# Reading an antibody interface on an ACT domain

A tyrosine on a helix, with a leucine and an arginine close by, marks the site studied here. The target is the acetolactate synthase small subunit-like ACT domain-containing protein from Empedobacter, and the binder is an antibody Fv. Every structure and outcome below is predicted, with no binding measurements involved.

Target sequence: METIHLTVENQVGALERIITVFTRNRININHLEVVQQQNNLANVEITYHPTHLTKDKLVLQFYRIIEIKHINSNKL

Starting design: VH: QVQLVQSGAEVKKPGSSVKVSCKASGYTYDISLDHWVRQAPGQGLEWIGVIWLSDGSTAYNQKFKGRATITADKSTSTAYMELSSLRSEDTAVYYCARLSLQVGYDDSKVYVWGQGTLVTVSS VL: QIQLTQSPSSLSASVGDRVTITCSASSSVSSVVWYQQKPGKAPKAWIYKTNELASGVPSRFSGSGSGTDYTLTISSLQPEDFATYYCQQDEDDIATFGGGTKVEIK

In silico complex, binder last:
């Protein structure tokens, strides 16, 4: 299993845009956690089963989402 | 900082091929991919294709499928774009452009362009 | 194969003017990149991720937008801002460019 950590600006629709990345790539999410932080930010942790899509290609799809301020992925 | 240095200008005859190189120097990033873009005289920017440096996978503008081949050599940090069956409308400045991302603590991202390579196709 | 339409294709403006350039996508994208290109030079990334200014870009430049509609604004045009500006998207790793907007001195 792979885990990705996102620092996300807490805007309406931000989580939906993040989840859509997984749906579009046909990746099942095993665990999703959203923890609010200060300054209208949230930490989003997502654990999923890897597919044929490489982690770096997946990370780049997150990079384009305006609300995502930082991306941290294990063993990249 | 990443710098991209391209091979020099070329003059080609119709029906021939050209191979443009793009050598990267400087900082290494977690994620890097190279786009190839051209610009005909007085015209806008036209995307040719991309290569992911991690695994060598490619994608192409359908206009150029069958004529364009993008490759990379990780050991020399050099990407190549070859365009075959050249015709006069292929006369353009050809650019490589690198998207690099450093994932983790500071999430650095960089789009850097090479200086361009003029390819002139004439009889 | 998302197409980007820039408007206007060219404009003439005076130093000090407020300038707005639009970029419309044929379907929704997550963000755009804006480039500045001067004659005989490679394009330079100017605004990343819709609204993040590249290093060294003056604060008179701003970007905004979402979905299909994006803008680049220059709040007070300066002589060094005369250039052609392109929007670009690379959703799904397929990049397309707008047709460009040439900004000229009046």
């Amino acid at each position: 299993m792979e885990t990705i950590h996102l620092t996300v600006e807490n805007q309406v629709g931000a989580l939906e845009r993040i989840i859509t990345v997984f749906t579009r790539n046909r990746i099942n999410i095993n665990h999703l956690e959203v923890v609010q932080q200060q300054n209208n930010l949230a930490n989003v942790e997502i654990t999923y089963h890897p597919t044929h899509l490489t982690k770096d290609k997946l990370v780049l799809q997150f990079y384009r989402i305006i609300e995502i301020k930082h991306i941290n992925s294990n063993k990249l | 900082q990443v710098q991209l240095v391209q091979s020099g200008a070329e003059v080609k005859k119709p029906g021939s091929s050209v191979k443009v190189s793009c050598k990267a120097s400087g900082y290494t990033y977690d994620i890097s991919l190279d786009h190839w873009v051209r610009q005909a005289p007085g015209q806008g920017l036209e995307w040719i294709g991309v290569i992911w440096l991690s695994d060598g996978s490619t994608a192409y503008n359908q206009k150029f499928k069958g004529r364009a081949t993008i490759t990379a050599d990780k050991s020399t940090s050099t990407a190549y774009m070859e365009l075959s069956s050249l015709r006069s409308e292929d006369t353009a400045v050809y650019y490589c452009a690198r998207l690099s991302l450093q994932v983790g603590y500071d999430d650095s991202k960089v789009y850097v362009w090479g200086q361009g390579t003029l390819v002139t196709v004439s009889s | 194969q998302i197409q980007l339409t820039q408007s206007p294709s060219s404009l003439s403006a005076s130093v000090g003017d407020r300038v707005t350039i639009t970029c419309s996508a044929s379907s929704s994208v997550s963000s755009v990149v804006w480039y500045q290109q001067k004659p005989g030079k490679a394009p330079k990334a100017w605004i990343y991720k819709t609204n993040e200014l590249a290093s060294g870009v003056p604060s008179r430049f701003s970007g905004s937008g979402s979905g299909t509609d994006y803008t680049l604004t220059i709040s007070s045009l300066q002589p060094e801002d005369f250039a052609t500006y392109y929007c670009q998207q690379d959703e799904d790793d397929i990049a397309t460019f707008g047709g460009g907007t040439k900004v000229e001195i009046k």

Numbering runs sequentially along each chain. Binder residues are marked heavy-chain or light-chain; all others belong to the target.

The tyrosine is Tyr63, and its helix also presents Asp56, Lys57, Val59, Leu60 and Arg64. A loop containing Ile66 leads into a strand spanning Lys69 to Ser73. Each variant makes one swap in the template, meaning the best design so far.

## 1. Heavy-chain Leu99Phe

Problem: How does heavy-chain Leu99Phe affect recognition of the target?

Solution: Predicted recognition improves greatly. The CDR-H3 leucine only grazes Leu60, whereas phenylalanine rests against both Leu60 and Tyr63. Its broad ring probably covers this hydrophobic patch better, outweighing the lost packing of heavy-chain Leu101 on Leu60 and light-chain Asp90 on Arg64. This variant becomes the template.

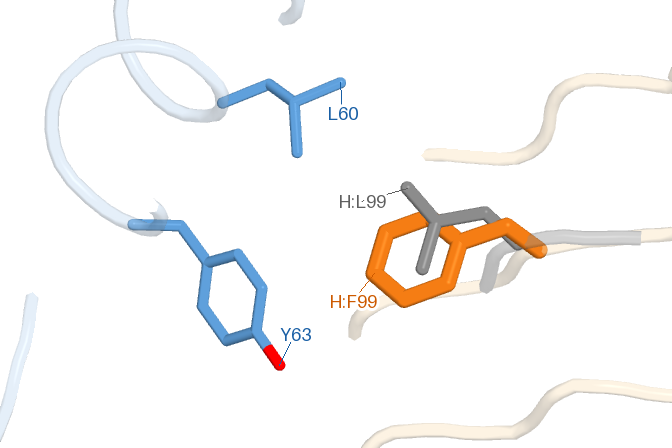
Heavy-chain Leu99Phe, with the old side chain gray, the new one orange, and target Leu60 and Tyr63 blue. Only one of the repeated predictions is pictured each time, with dashes for its possible hydrogen bonds; the text counts only contacts that most of the models share.

## 2. Light-chain Lys49Asn

Problem: Is light-chain Lys49Asn expected to increase affinity?

Solution: No; a large decrease is expected. The CDR-L2 lysine hydrogen-bonds to the backbone of Tyr63, Ile65 and Ile68 while lying against Tyr63 and Ile66. Asparagine is probably too short to replace that network, although the variant cannot be placed reliably on the target. Lysine stays.

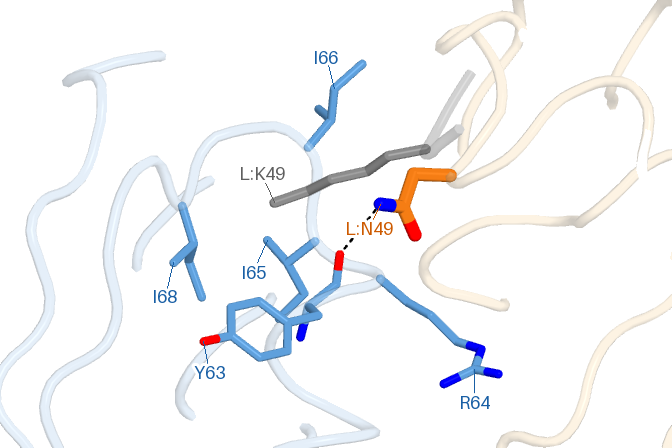
Light-chain Lys49Asn beside target Tyr63, Ile65, Ile66 and Ile68.

## 3. Light-chain Tyr48Thr

Problem: Relative to the template, is light-chain Tyr48Thr a tighter or a looser binder?

Solution: Tighter, by prediction. Both residues merely brush Tyr63 from this framework position, but after the swap heavy-chain Lys109 and heavy-chain Tyr111 each hydrogen-bond to it. The smaller threonine may give them room to settle. The swap is carried forward.

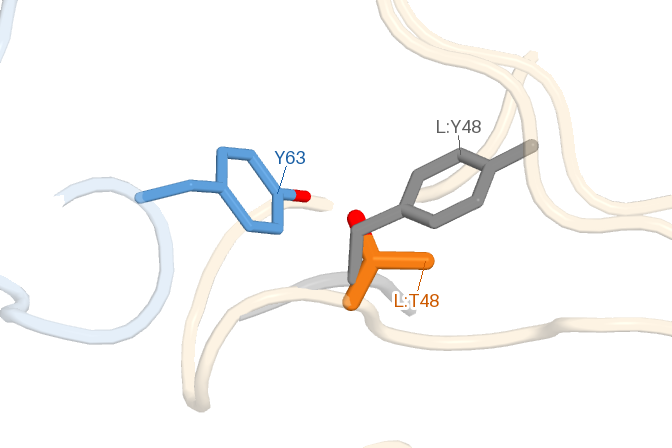
Light-chain Tyr48Thr near target Tyr63.

## 4. Heavy-chain Tyr105Thr

Problem: What does heavy-chain Tyr105Thr do to recognition?

Solution: Modelled recognition looks essentially the same. The CDR-H3 tyrosine hardly reaches His70, and threonine makes no lasting contact, so the ring apparently contributes little. Heavy-chain Ile31 gains packing on Leu76 without evident benefit. The template keeps tyrosine.

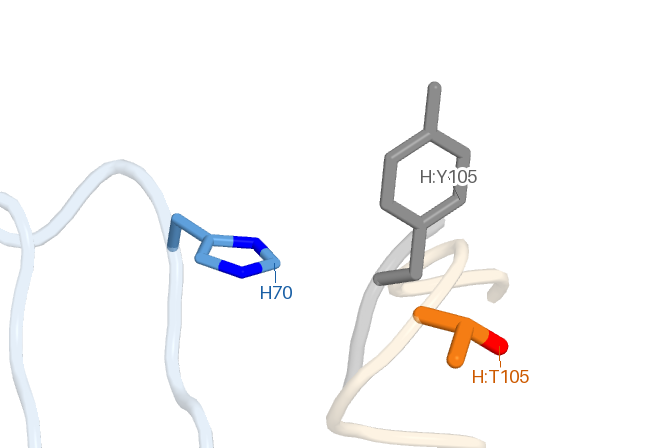
Heavy-chain Tyr105Thr near target His70.

## 5. Heavy-chain Val103Glu

Problem: Should we expect higher affinity from heavy-chain Val103Glu?

Solution: No; a decrease is expected. The CDR-H3 valine sits against Ile71 and Leu76. Glutamate instead touches Val59 and hydrogen-bonds to the backbone and side chain of Ser73, while heavy-chain Asp107 loses its bond to His70. The new bonds probably fail to repay the lost hydrophobic packing. Valine stays.

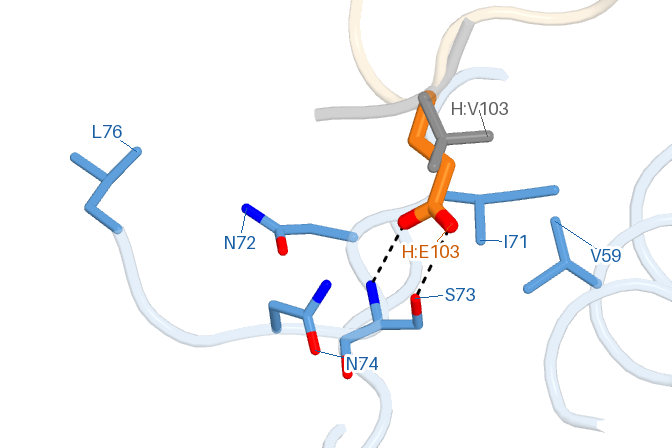
Heavy-chain Val103Glu among target Val59, Ile71, Ser73 and Leu76.

## 6. Heavy-chain Leu33Trp

Problem: Does heavy-chain Leu33Trp bind more tightly or more loosely than the template?

Solution: Much more loosely, in the prediction. Either CDR-H1 side chain contacts Leu60. With tryptophan, however, heavy-chain Phe99 loses its packing on Leu60 and Tyr63, and heavy-chain Lys109 loses its bond to Tyr63. The bulky indole seems to crowd its neighbours, and leucine is retained.

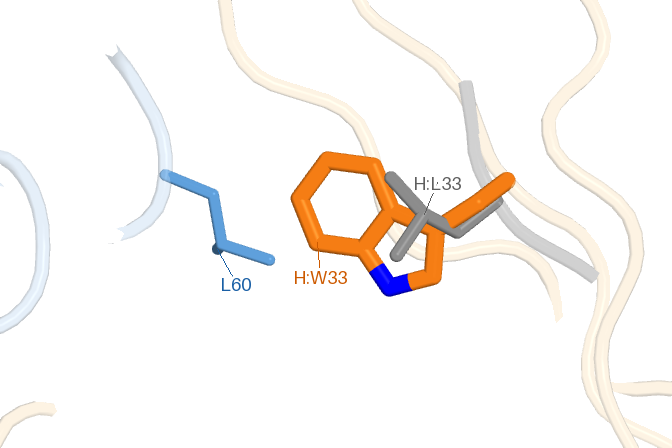
Heavy-chain Leu33Trp beside target Leu60.

## 7. Heavy-chain Asp107Tyr

Problem: How does recognition respond to heavy-chain Asp107Tyr?

Solution: Predicted recognition improves. The CDR-H3 aspartate touches His70 and hydrogen-bonds to it and to the Ile71 backbone. Tyrosine trades those bonds for packing along Lys69, His70 and Ile71, and light-chain Glu52 gains a salt bridge to Lys69. Broad coverage appears to suit this strand. This variant becomes the template.

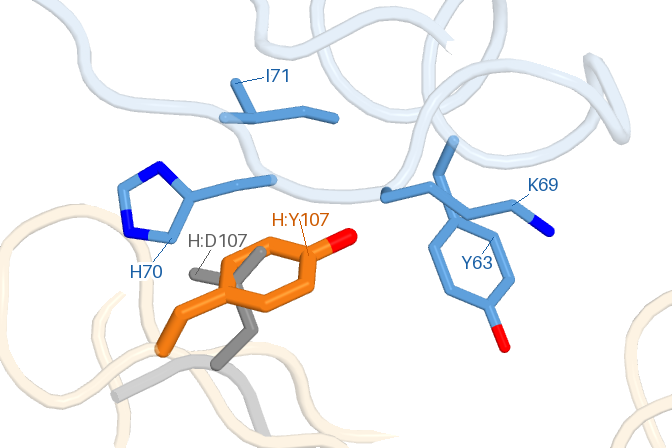
Heavy-chain Asp107Tyr with target Lys69, His70 and Ile71.

## 8. Heavy-chain Ser54Asn

Problem: Is heavy-chain Ser54Asn likely to raise affinity?

Solution: No; affinity is expected to fall. Both CDR-H2 residues hydrogen-bond to Asp56, so the local contact does not explain the result. The cost may be indirect: heavy-chain Tyr107 and light-chain Glu52 let go of Lys69, and heavy-chain Lys109 loses its bond to Tyr63. Serine stays.

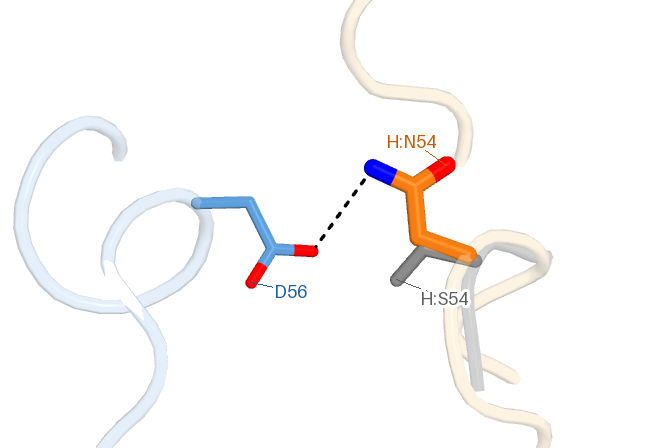
Heavy-chain Ser54Asn beside target Asp56.

## 9. Heavy-chain Tyr107Pro

Problem: Compared with the template, is heavy-chain Tyr107Pro tighter or looser?

Solution: Far looser, as modelled. Tyrosine spans Lys69, His70 and Ile71, but proline only skims His70, and the salt bridge from light-chain Glu52 to Lys69 disappears. Proline probably offers too little surface and may also constrain the loop. Tyrosine remains.

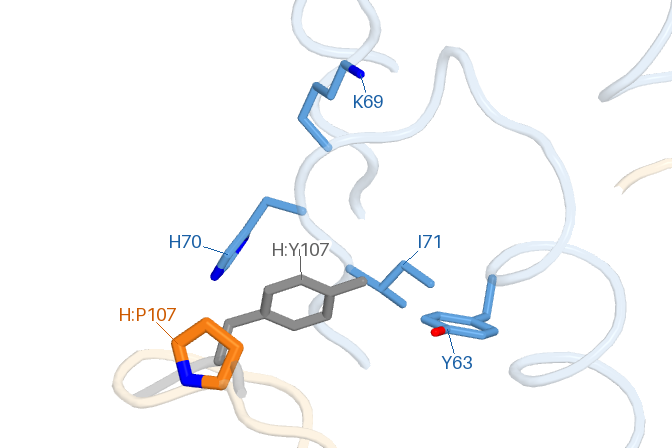
Heavy-chain Tyr107Pro with target Lys69, His70 and Ile71.

## 10. Heavy-chain Phe99Met

Problem: What is the effect of heavy-chain Phe99Met on recognition?

Solution: Predicted recognition suffers badly. Methionine keeps the contact with Leu60 but loses Tyr63. Heavy-chain Leu101 regains Leu60, yet hydrogen bonds to Tyr63 and His70 and packing on Lys69 vanish elsewhere in CDR-H3. With leucine and methionine both ranking far below phenylalanine, the ring appears to matter, and it stays.

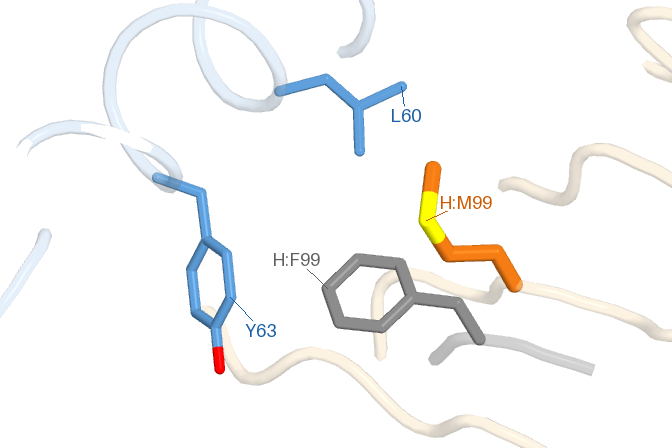
Heavy-chain Phe99Met beside target Leu60 and Tyr63.

## 11. Heavy-chain Val103Trp

Problem: Is a gain in affinity expected from heavy-chain Val103Trp?

Solution: No; a steep drop is expected. Tryptophan reaches Lys55, Val59, Asn72 and Ser73 but gives up valine's contact with Ile71. Heavy-chain Tyr107 and light-chain Glu52 also lose Lys69. The indole seems too large for valine's niche, despite touching more residues. The template is unchanged.

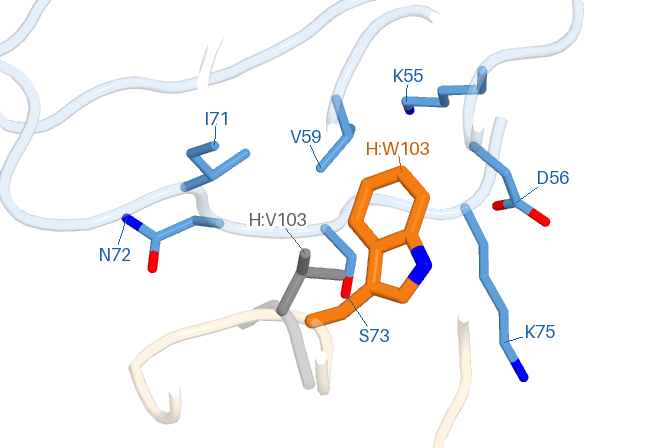
Heavy-chain Val103Trp among target Lys55, Val59, Ile71, Asn72 and Ser73.

## 12. Heavy-chain Ile31Asn

Problem: Does heavy-chain Ile31Asn tighten or loosen binding relative to the template?

Solution: It is predicted to loosen binding greatly. The CDR-H1 isoleucine leans on Asp56 and Val59. The variant yields no dependable binding arrangement, so its contacts are unknown, but a polar amide is plausibly a poor partner for Val59. Isoleucine stays.

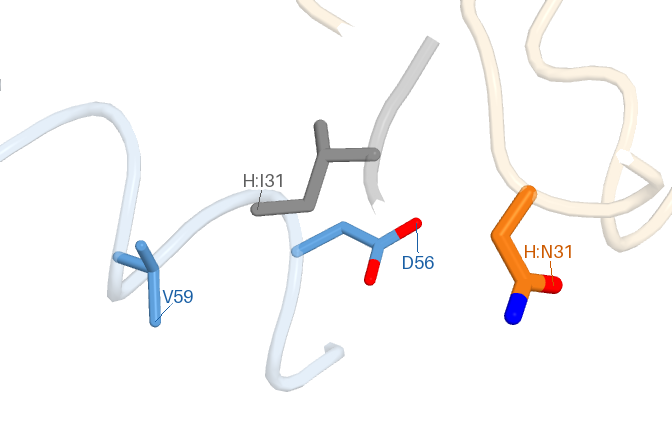
Heavy-chain Ile31Asn laid onto the template's pose, beside target Asp56 and Val59.

## 13. Heavy-chain Leu101Ile

Problem: What happens to recognition with heavy-chain Leu101Ile?

Solution: Computed recognition suffers greatly. Both isomers meet Tyr63 from CDR-H3, while heavy-chain Lys109 loses its bond to Tyr63 and heavy-chain Ile31 gains contact with Leu60. Branching nearer the backbone may disturb the loop, though the contacts hardly explain so large an effect. Leucine is kept.

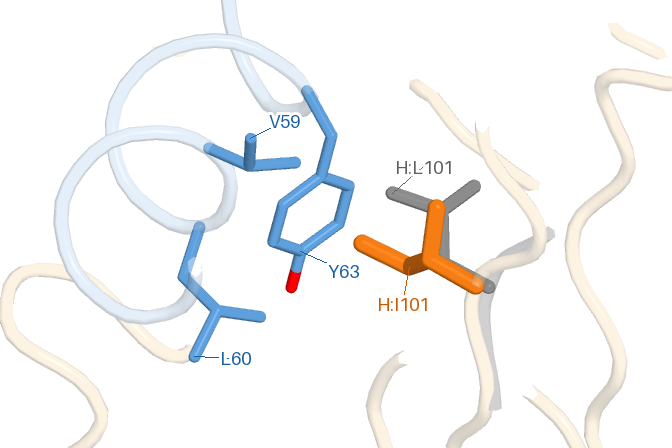
Heavy-chain Leu101Ile with target Val59, Leu60 and Tyr63.

## 14. Heavy-chain Val103Ala

Problem: Should heavy-chain Val103Ala increase affinity?

Solution: No; a large decrease is expected. Where valine presses on Ile71, alanine scarcely reaches it or Val59, and heavy-chain Tyr107 and light-chain Glu52 again lose Lys69. Taken with glutamate and tryptophan, this suggests a position suited to a medium-sized nonpolar side chain. Valine remains.

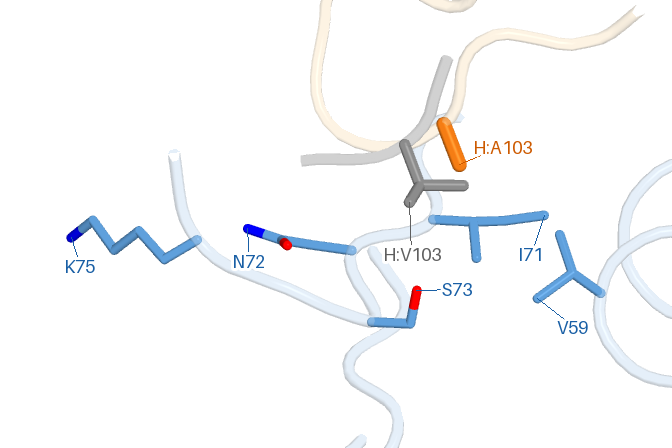
Heavy-chain Val103Ala near target Val59 and Ile71.

## 15. Light-chain Ser30Asp

Problem: Is light-chain Ser30Asp a tighter or a looser binder than the template?

Solution: Neither; predicted affinity roughly matches the template's. Aspartate keeps the CDR-L1 serine's contact with Arg64 and adds salt bridges to Arg17 and Arg24. However, light-chain Glu91 loses its bridge to Arg24, and light-chain Asp93 switches from Arg64 to Lys57. Heavy-chain Ser57 loses its bond to Lys57, while heavy-chain Val103 gains packing on Leu76. Gains and losses seem to cancel, and serine stays.

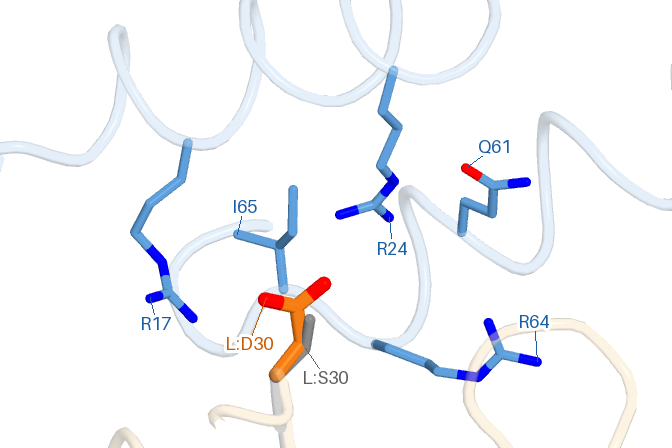
Light-chain Ser30Asp with target Arg17, Arg24 and Arg64.

## What the target wants

The best design carries heavy-chain Leu99Phe, light-chain Tyr48Thr and heavy-chain Asp107Tyr. It ranks far above the start, and its interface is predicted with confidence.

Final design: VH: QVQLVQSGAEVKKPGSSVKVSCKASGYTYDISLDHWVRQAPGQGLEWIGVIWLSDGSTAYNQKFKGRATITADKSTSTAYMELSSLRSEDTAVYYCARFSLQVGYDYSKVYVWGQGTLVTVSS VL: QIQLTQSPSSLSASVGDRVTITCSASSSVSSVVWYQQKPGKAPKAWITKTNELASGVPSRFSGSGSGTDYTLTISSLQPEDFATYYCQQDEDDIATFGGGTKVEIK

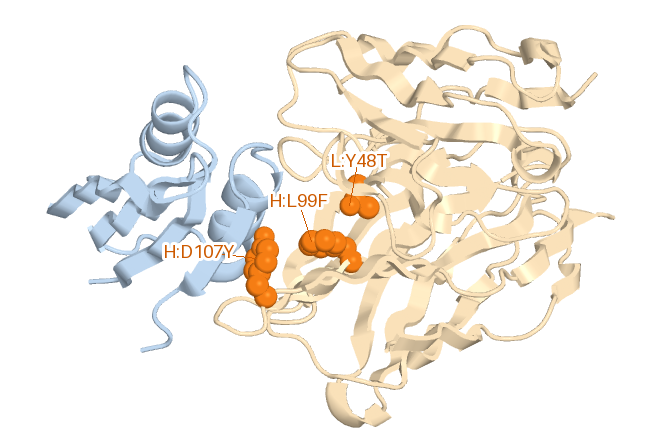
The final complex, with the target pale blue, the binder pale orange, and side chains that differ from the start as orange spheres.

On the helix, the predictions favour closely fitted hydrophobic side chains: a ring at heavy-chain 99 spanning Leu60 and Tyr63, leucines at heavy-chain 33 and 101, and isoleucine at heavy-chain 31. They prefer threonine to tyrosine at light-chain 48, possibly because it lets other residues hydrogen-bond to Tyr63.

Along the strand, they favour valine at heavy-chain 103 against Ile71 and tyrosine at heavy-chain 107 across Lys69 to Ile71. Among polar contacts, they favour lysine at light-chain 49 for the target's backbone and a small serine at heavy-chain 54 for Asp56. Acidic CDR-L3 residues already pair with Arg24 and Arg64, and another acid nearby brings no predicted gain.

The predictions argue against extra bulk at heavy-chain 33 or 103, shrinking or charging heavy-chain 103, shifting the branch at heavy-chain 101, and removing the aromatic rings at heavy-chain 99 and 107. They also disfavour asparagine at heavy-chain 31, heavy-chain 54 and light-chain 49.